# Side-chain changes in a nanobody designed against a Listeriaceae regulator

The target is a putative transcriptional regulator from Listeriaceae.

Target sequence: MQKRKIDFSCGADVTSSVIGGKWKLQILFRLMDKTIRFNEFRRLIPEITQRMLTLQLRELEEDGIVHREIYHQIPPKVEYSLTDLGESLIPLVRAMCDWGDINKNTIINNRTITKHTKEPSQL

Starting nanobody (both chains are numbered sequentially): DVQLVESGGGLVQAGGSLGLSCAASGTITNVLFVGWYRQAPGKQREMVATSFRRGLIIYADSAKGRFTISRDNAKNTVYLQMNSLKPEDTAVYYCNYLRKVAPFTFPEYWGQGTQVTVSS

Computed backbone of the complex, before any changes:
Amino acid sequence: MQKRKIDFSCGADVTSSVIGGKWKLQILFRLMDKTIRFNEFRRLIPEITQRMLTLQLRELEEDGIVHREIYHQIPPKVEYSLTDLGESLIPLVRAMCDWGDINKNTIINNRTITKHTKEPSQL
Amino acid sequence: DVQLVESGGGLVQAGGSLGLSCAASGTITNVLFVGWYRQAPGKQREMVATSFRRGLIIYADSAKGRFTISRDNAKNTVYLQMNSLKPEDTAVYYCNYLRKVAPFTFPEYWGQGTQVTVSS
Repeated sequence: MQKRKIDFSCGADVTSSVIGGKWKLQILFRLMDKTIRFNEFRRLIPEITQRMLTLQLRELEEDGIVHREIYHQIPPKVEYSLTDLGESLIPLVRAMCDWGDINKNTIINNRTITKHTKEPSQL
Repeated sequence: DVQLVESGGGLVQAGGSLGLSCAASGTITNVLFVGWYRQAPGKQREMVATSFRRGLIIYADSAKGRFTISRDNAKNTVYLQMNSLKPEDTAVYYCNYLRKVAPFTFPEYWGQGTQVTVSS
């Protein structure tokens, strides 16, 4: 397990560290309305590997965003839910979705134009 | 879909109190948060109080200690008790619900607003 950054230059740097990467937003989206078992995440996000899911959930737990609860039964049940700090991210995640929805076509169009014109002249 | 109706606004003297309510029509499921926003003339709409599904409550600094958000889930109603009102609290107050209906779909609902006027 590599050491995680604690020297931040600004608030955006903190936020990017907490929710950045490929999988954490997808995990957070599923936790917003319910508690989820580990196996259910694998079904909801089928492209994530078990190793990657474990890592992502551990980091979210270490950051205080996700709570892991172990029920002592046979077989053992492990569930994940948002903490208070995790719930406080909901308005931010909603704002990210709103911006994305509004600007999706603009971003797609810009990337399509860049692909047509960029390589011969810029490099 | 869902309609939100605010009530309880009006004219009140500085130092007075008002209780706002917001009733939601129809059946509402998977509500992530409910809240109160306000918009004074010539200003941007600002958050006043937000109540999250699991019980977290966040207040704007201007509201802390004076305003209390609460909710009655059986009646699909959210309340804002406003005490120690100041002229700067004069605004149209809106209630706001955020739902989750799909993994990436978060419909937001707003009421029509209720006017609160605080005279000095």

All structures and binding effects described here are computed estimates, which only experiment could confirm.

1. The mutant combining Phe33Glu, Arg54Tyr and Leu56Phe is predicted to bind worse than the starting sequence. Originally, binder Phe33 rests against target Ile90 and Pro91, Arg54 hydrogen-bonds to target Leu82 and Glu87, and Leu56 touches target Asp84 and Ser88. The mutant cannot be placed reliably, and no single change can be blamed.

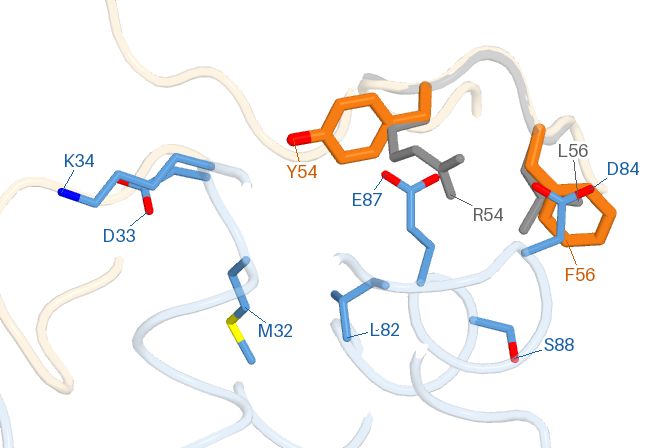
Arg54Tyr and Leu56Phe overlaid on the parent pose near target Leu82, Asp84, Glu87 and Ser88, with old side chains gray, new ones orange and target residues blue. Dashes in these pictures mark polar contacts in a single prediction; the text goes by what most predictions agree on, which may be fewer bonds.

2. Glu108Asp, in CDR3, is predicted to be advantageous and enters the parent sequence. Both acids form a salt bridge with target Arg94. The shorter aspartate may hold that bridge with less flexibility, although the contacts alone do not explain the gain.

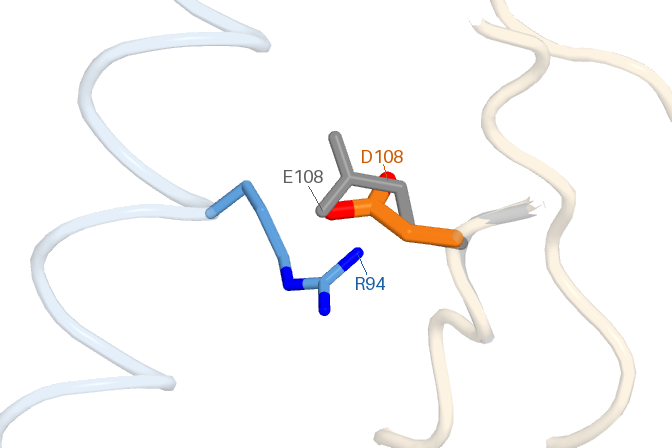
Glu108Asp beside target Arg94.

3. With Gly55Ser in CDR2, predicted affinity is lower. The glycine only grazes target Glu87, whereas serine hydrogen-bonds to target Asp84. Binder Leu56 also reaches Glu87, but binder Phe33 loses target Pro91. That lost hydrophobic contact, or the loss of glycine's backbone freedom, may outweigh the new bond.

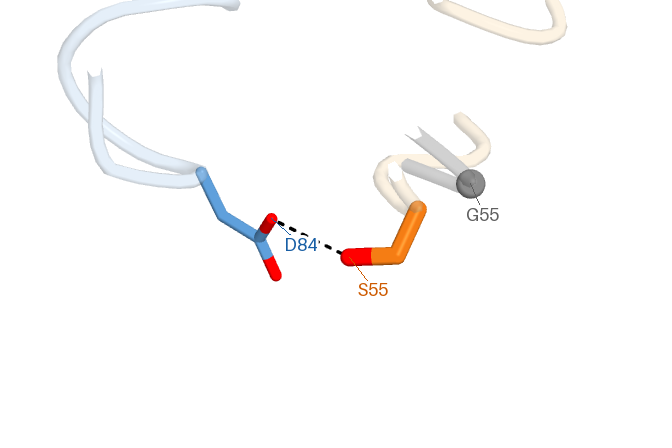
Gly55Ser beside target Asp84.

4. Together, Arg53Ser, Leu56Arg and Phe106Tyr are predicted to be severely damaging. In the parent sequence, binder Arg53 hydrogen-bonds to the backbone of target Met32 and Asp33, Leu56 meets target Asp84 and Ser88, and Phe106 lies against target Phe29 and Met32. Serine probably lacks the reach of Arg53, but no dependable pose emerges and the effects cannot be separated.

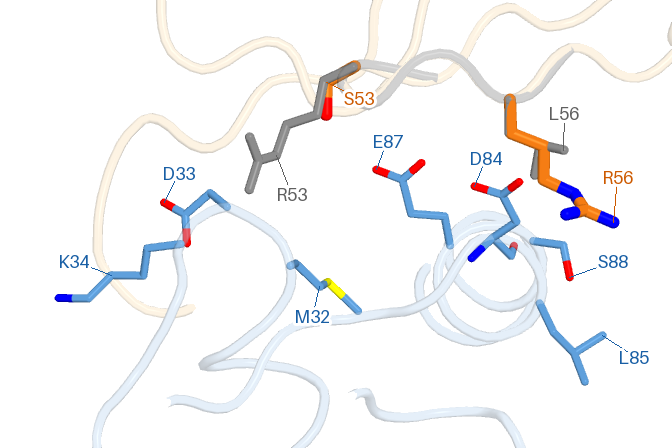
Leu56Arg and Arg53Ser overlaid on the parent pose near target Met32, Asp33, Asp84 and Ser88.

5. Leu56Met is predicted to be tolerated, without benefit, and leucine stays. Methionine keeps the contacts with target Asp84 and Ser88 and adds Glu87, while binder Arg54 gains a salt bridge to Asp84. A flexible nonpolar chain seems to fit here, yet the additional contacts bring no net advantage.

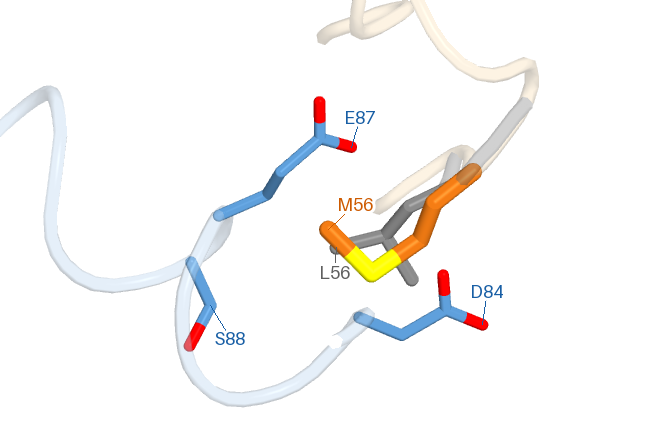
Leu56Met with target Asp84, Glu87 and Ser88.

6. The Leu56Ile mutant is predicted to bind worse. Leucine sits against target Asp84 and Ser88, but its isomer yields no trustworthy pose. Since methionine is accepted, shape is the likelier cause than hydrophobicity: isoleucine branches next to the backbone and may crowd the CDR2 loop.

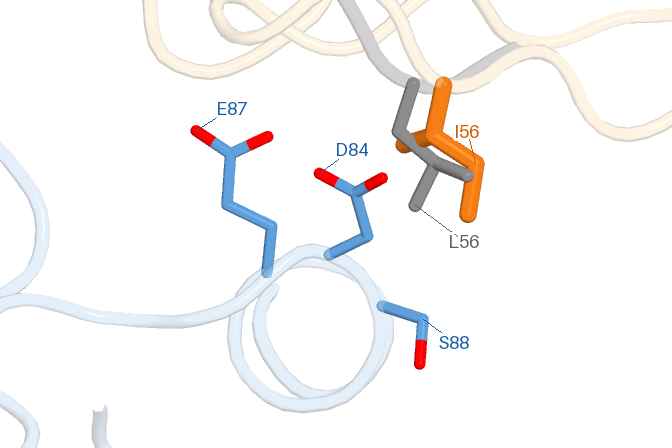
Leu56Ile near target Asp84, Glu87 and Ser88.

7. Ile58Leu leaves predicted affinity essentially unchanged and is not retained. Leucine turns a glancing contact with target Ser88 into closer packing, which suggests that this edge of the interface contributes little.

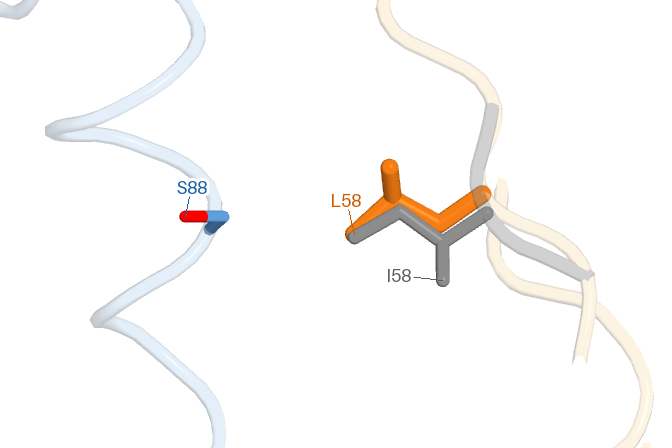
Ile58Leu beside target Ser88.

8. Predicted affinity is much lower with Phe33Asp in CDR1. The binder's ring covers target Ile90 and Pro91, and without it no convincing pose is found. A short, charged side chain is presumably a poor partner for this nonpolar patch, where burial would strip it of water without compensation.

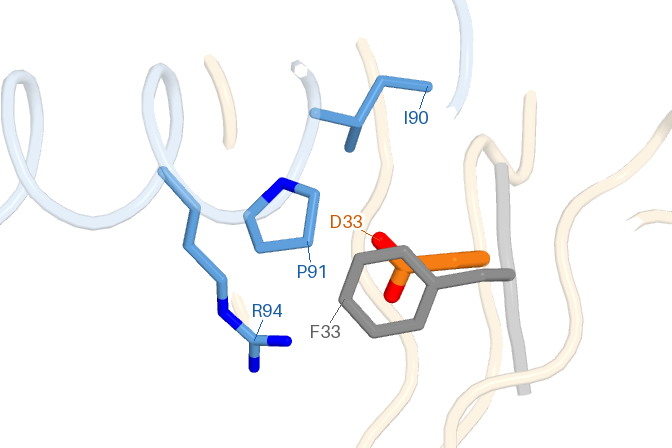
Phe33Asp near target Ile90, Pro91 and Arg94.

9. The Leu98Phe mutant is predicted to bind better and becomes the parent sequence. Leucine at this CDR3 position touches only target Arg94, while the larger ring also reaches target Ile90. Binder Phe33 and Tyr37 gain contact with Arg94, the latter through a hydrogen bond, and binder Asn30 hydrogen-bonds to target Asp33. In this pose, the ring appears to fill out the hydrophobic packing.

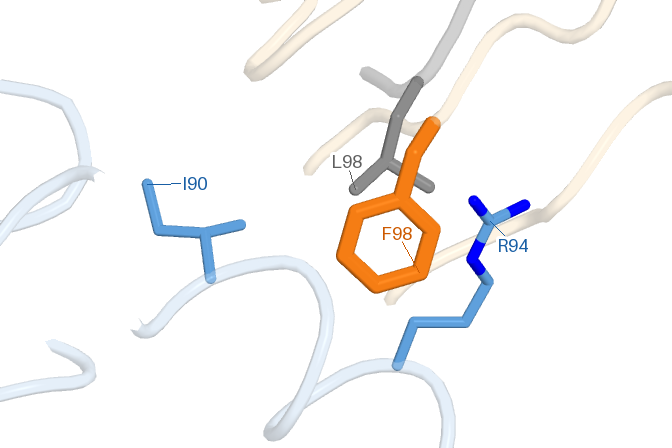
Leu98Phe with target Ile90 and Arg94.

10. Combining Arg54Glu, Asn96Ser and Asp108Ser gives a mutant predicted to bind far worse. In the parent sequence, binder Arg54 lies against target Glu87, while Asn96 and Asp108 hold target Arg94 by a hydrogen bond and a salt bridge, respectively. The mutant has no reliable pose. Placing an acid beside Glu87 and weakening the hold on Arg94 could both contribute, despite removing the proximity of binder Asp108 to the like-charged target Asp98.

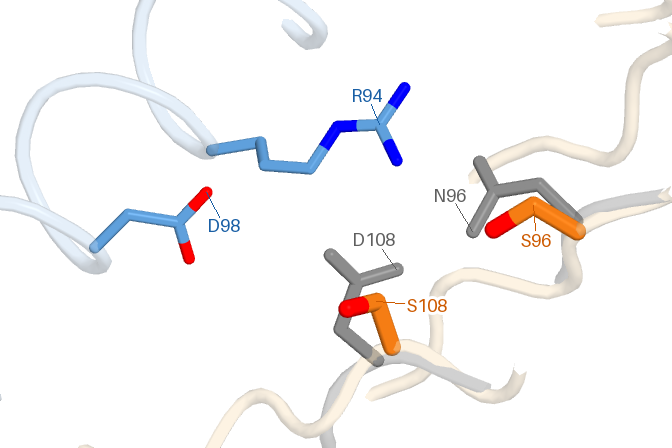
Asp108Ser and Asn96Ser overlaid on the parent pose near target Arg94 and Asp98.

11. Phe52Gly is predicted to be highly damaging. This CDR2 ring spans target Glu87, Ser88 and Pro91, whereas glycine merely brushes Glu87. Binder Arg53, Arg54 and Leu56 gain contacts with target Glu87 or Asp84, and binder Asn30 loses its bond to target Asp33. The new contacts apparently cannot replace the surface buried by the ring.

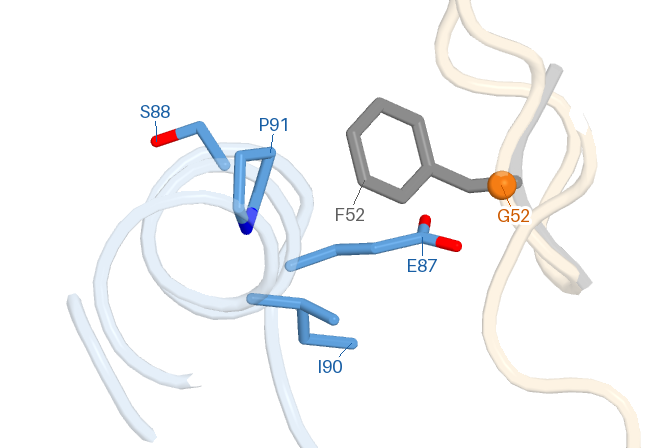
Phe52Gly with target Glu87, Ser88, Ile90 and Pro91.

12. For the mutant carrying Phe33Asn, Arg54Lys and Leu56Phe, predicted affinity is far lower. Binder Phe33 contacts target Ile90, Pro91 and Arg94, but asparagine scarcely reaches Ile90. Lys54 still meets target Glu87, and Phe56 keeps Asp84 but loses Ser88. Binder Phe52 gains target Ile90, while Asn30 again loses its hydrogen bond. Removal of the ring at 33 is a plausible cause, given Phe33Asp, but is not isolated here.

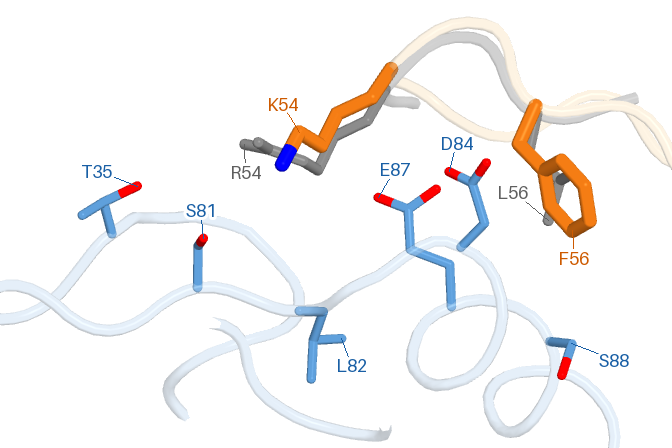
Arg54Lys and Leu56Phe near target Asp84, Glu87 and Ser88.

13. With Asn30Asp, Leu32Arg and Pro107Leu, the nanobody is predicted to bind far better, and all three enter the parent sequence. The pose shifts. Binder residue 32 leaves target Met32, Asp33 and Ile90 and, as arginine, forms a salt bridge with target Glu87. Binder Asp30 gives up the hydrogen bond to target Asp33, and Leu107 lightly touches target Arg94, with which proline had no lasting contact. Binder Arg53 now also bridges to Glu87, while Phe52 and the Arg54 backbone engage target Asp84. In exchange, binder Phe33 loses Ile90 and Arg94, and Tyr37 loses its bond to Arg94. Better charge pairing at the acidic patch may explain the gain, but no change can be credited individually.

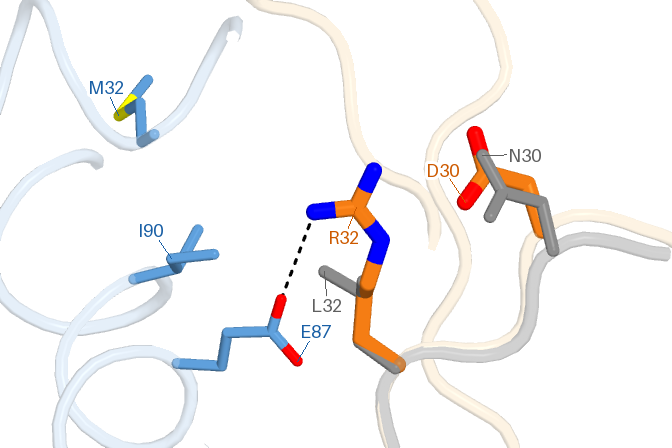
Leu32Arg and Asn30Asp, with the old binder overlaid on the new pose, near target Met32, Glu87 and Ile90.

14. Phe104Thr is predicted to be damaging. The CDR3 phenylalanine lies across target Phe29, Met32 and Asp33, and its backbone hydrogen-bonds to Asp33; threonine keeps only a packing contact with Asp33. The salt bridges from binder Lys100 to target Asp33 and from binder Asp108 to target Arg94 also disappear, as does the contact between binder Phe98 and Arg94. The ring therefore seems to anchor the whole loop.

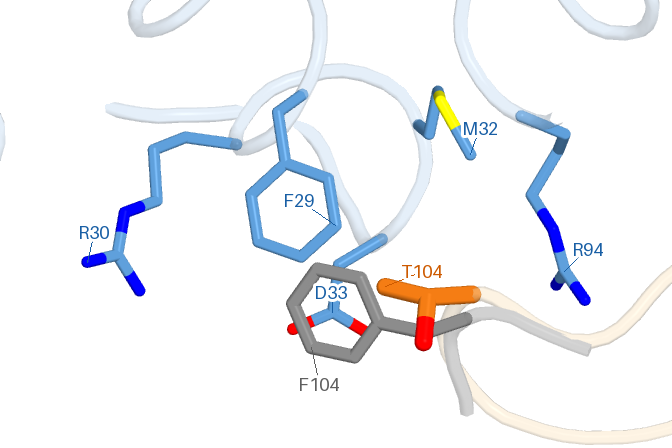
Phe104Thr with target Phe29, Met32, Asp33 and Arg94.

15. The mutant with Arg53Asn, Arg54Thr and Leu56Ile is predicted to bind much worse. In the parent sequence, binder Arg53 pairs with target Glu87, Arg54 bridges to Asp84 and Glu87 and bonds to the Leu82 backbone, and Leu56 rests against target Asp84 and Leu85. No credible pose remains. Losing these positive charges is probably costly, although Leu56Ile was already unfavorable alone in the earlier pose.

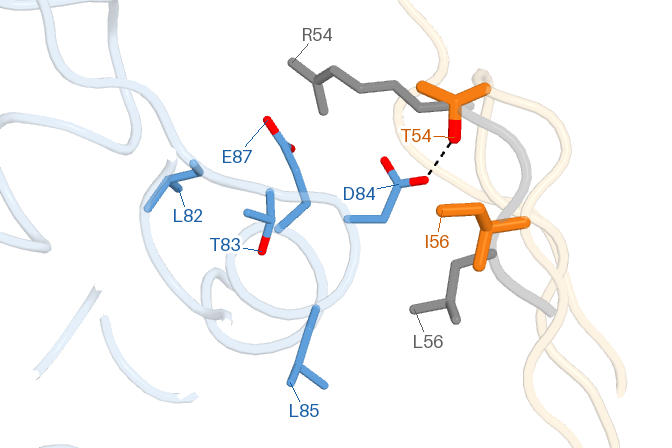
Arg54Thr and Leu56Ile near target Leu82, Asp84, Leu85 and Glu87.

16. The reversion Phe98Leu is predicted to be neutral, so phenylalanine stays. The ring contacts target Ile90, Pro91 and Arg94, whereas leucine keeps only Ile90. The earlier advantage of phenylalanine thus seems to depend on context, and in the shifted pose reaching Ile90 may suffice.

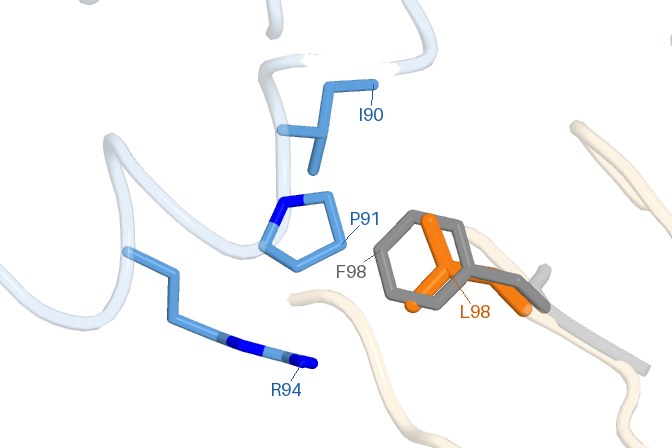
Phe98Leu with target Ile90, Pro91 and Arg94.

The best design carries Asn30Asp, Leu32Arg, Leu98Phe, Pro107Leu and Glu108Asp. It has a confidently modelled interface and is predicted to bind far better than the starting nanobody.

Final sequence: DVQLVESGGGLVQAGGSLGLSCAASGTITDVRFVGWYRQAPGKQREMVATSFRRGLIIYADSAKGRFTISRDNAKNTVYLQMNSLKPEDTAVYYCNYFRKVAPFTFLDYWGQGTQVTVSS

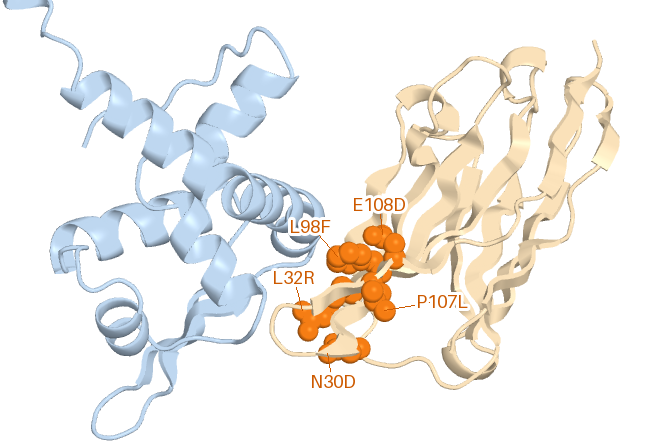
The final complex, with the target pale blue, the binder pale orange and side chains that differ from the start as orange spheres.

Against this target, the predictions favor hydrophobic packing flanked by complementary charges. Binder positions 33, 52 and 104 appear to need large nonpolar side chains, here phenylalanines, which cover target Pro91, Asp84 and Ser88, and Phe29 and Met32, respectively. Phe106 adds contact with target Met32 and Ile90, and position 98 accepts phenylalanine or leucine in the final pose. Arginines at binder 32, 53 and 54 face the acidic patch of target Asp84 and Glu87, though their individual contributions are untested. Binder Lys100 pairs with target Asp33, and aspartate is preferred to glutamate at 108, opposite target Arg94. In CDR2, the predictions favor glycine at 55 and leucine or methionine at 56. They argue against small or polar replacements for the rings at 33, 52 and 104, isoleucine at 56, and combinations that strip positive charge from CDR2.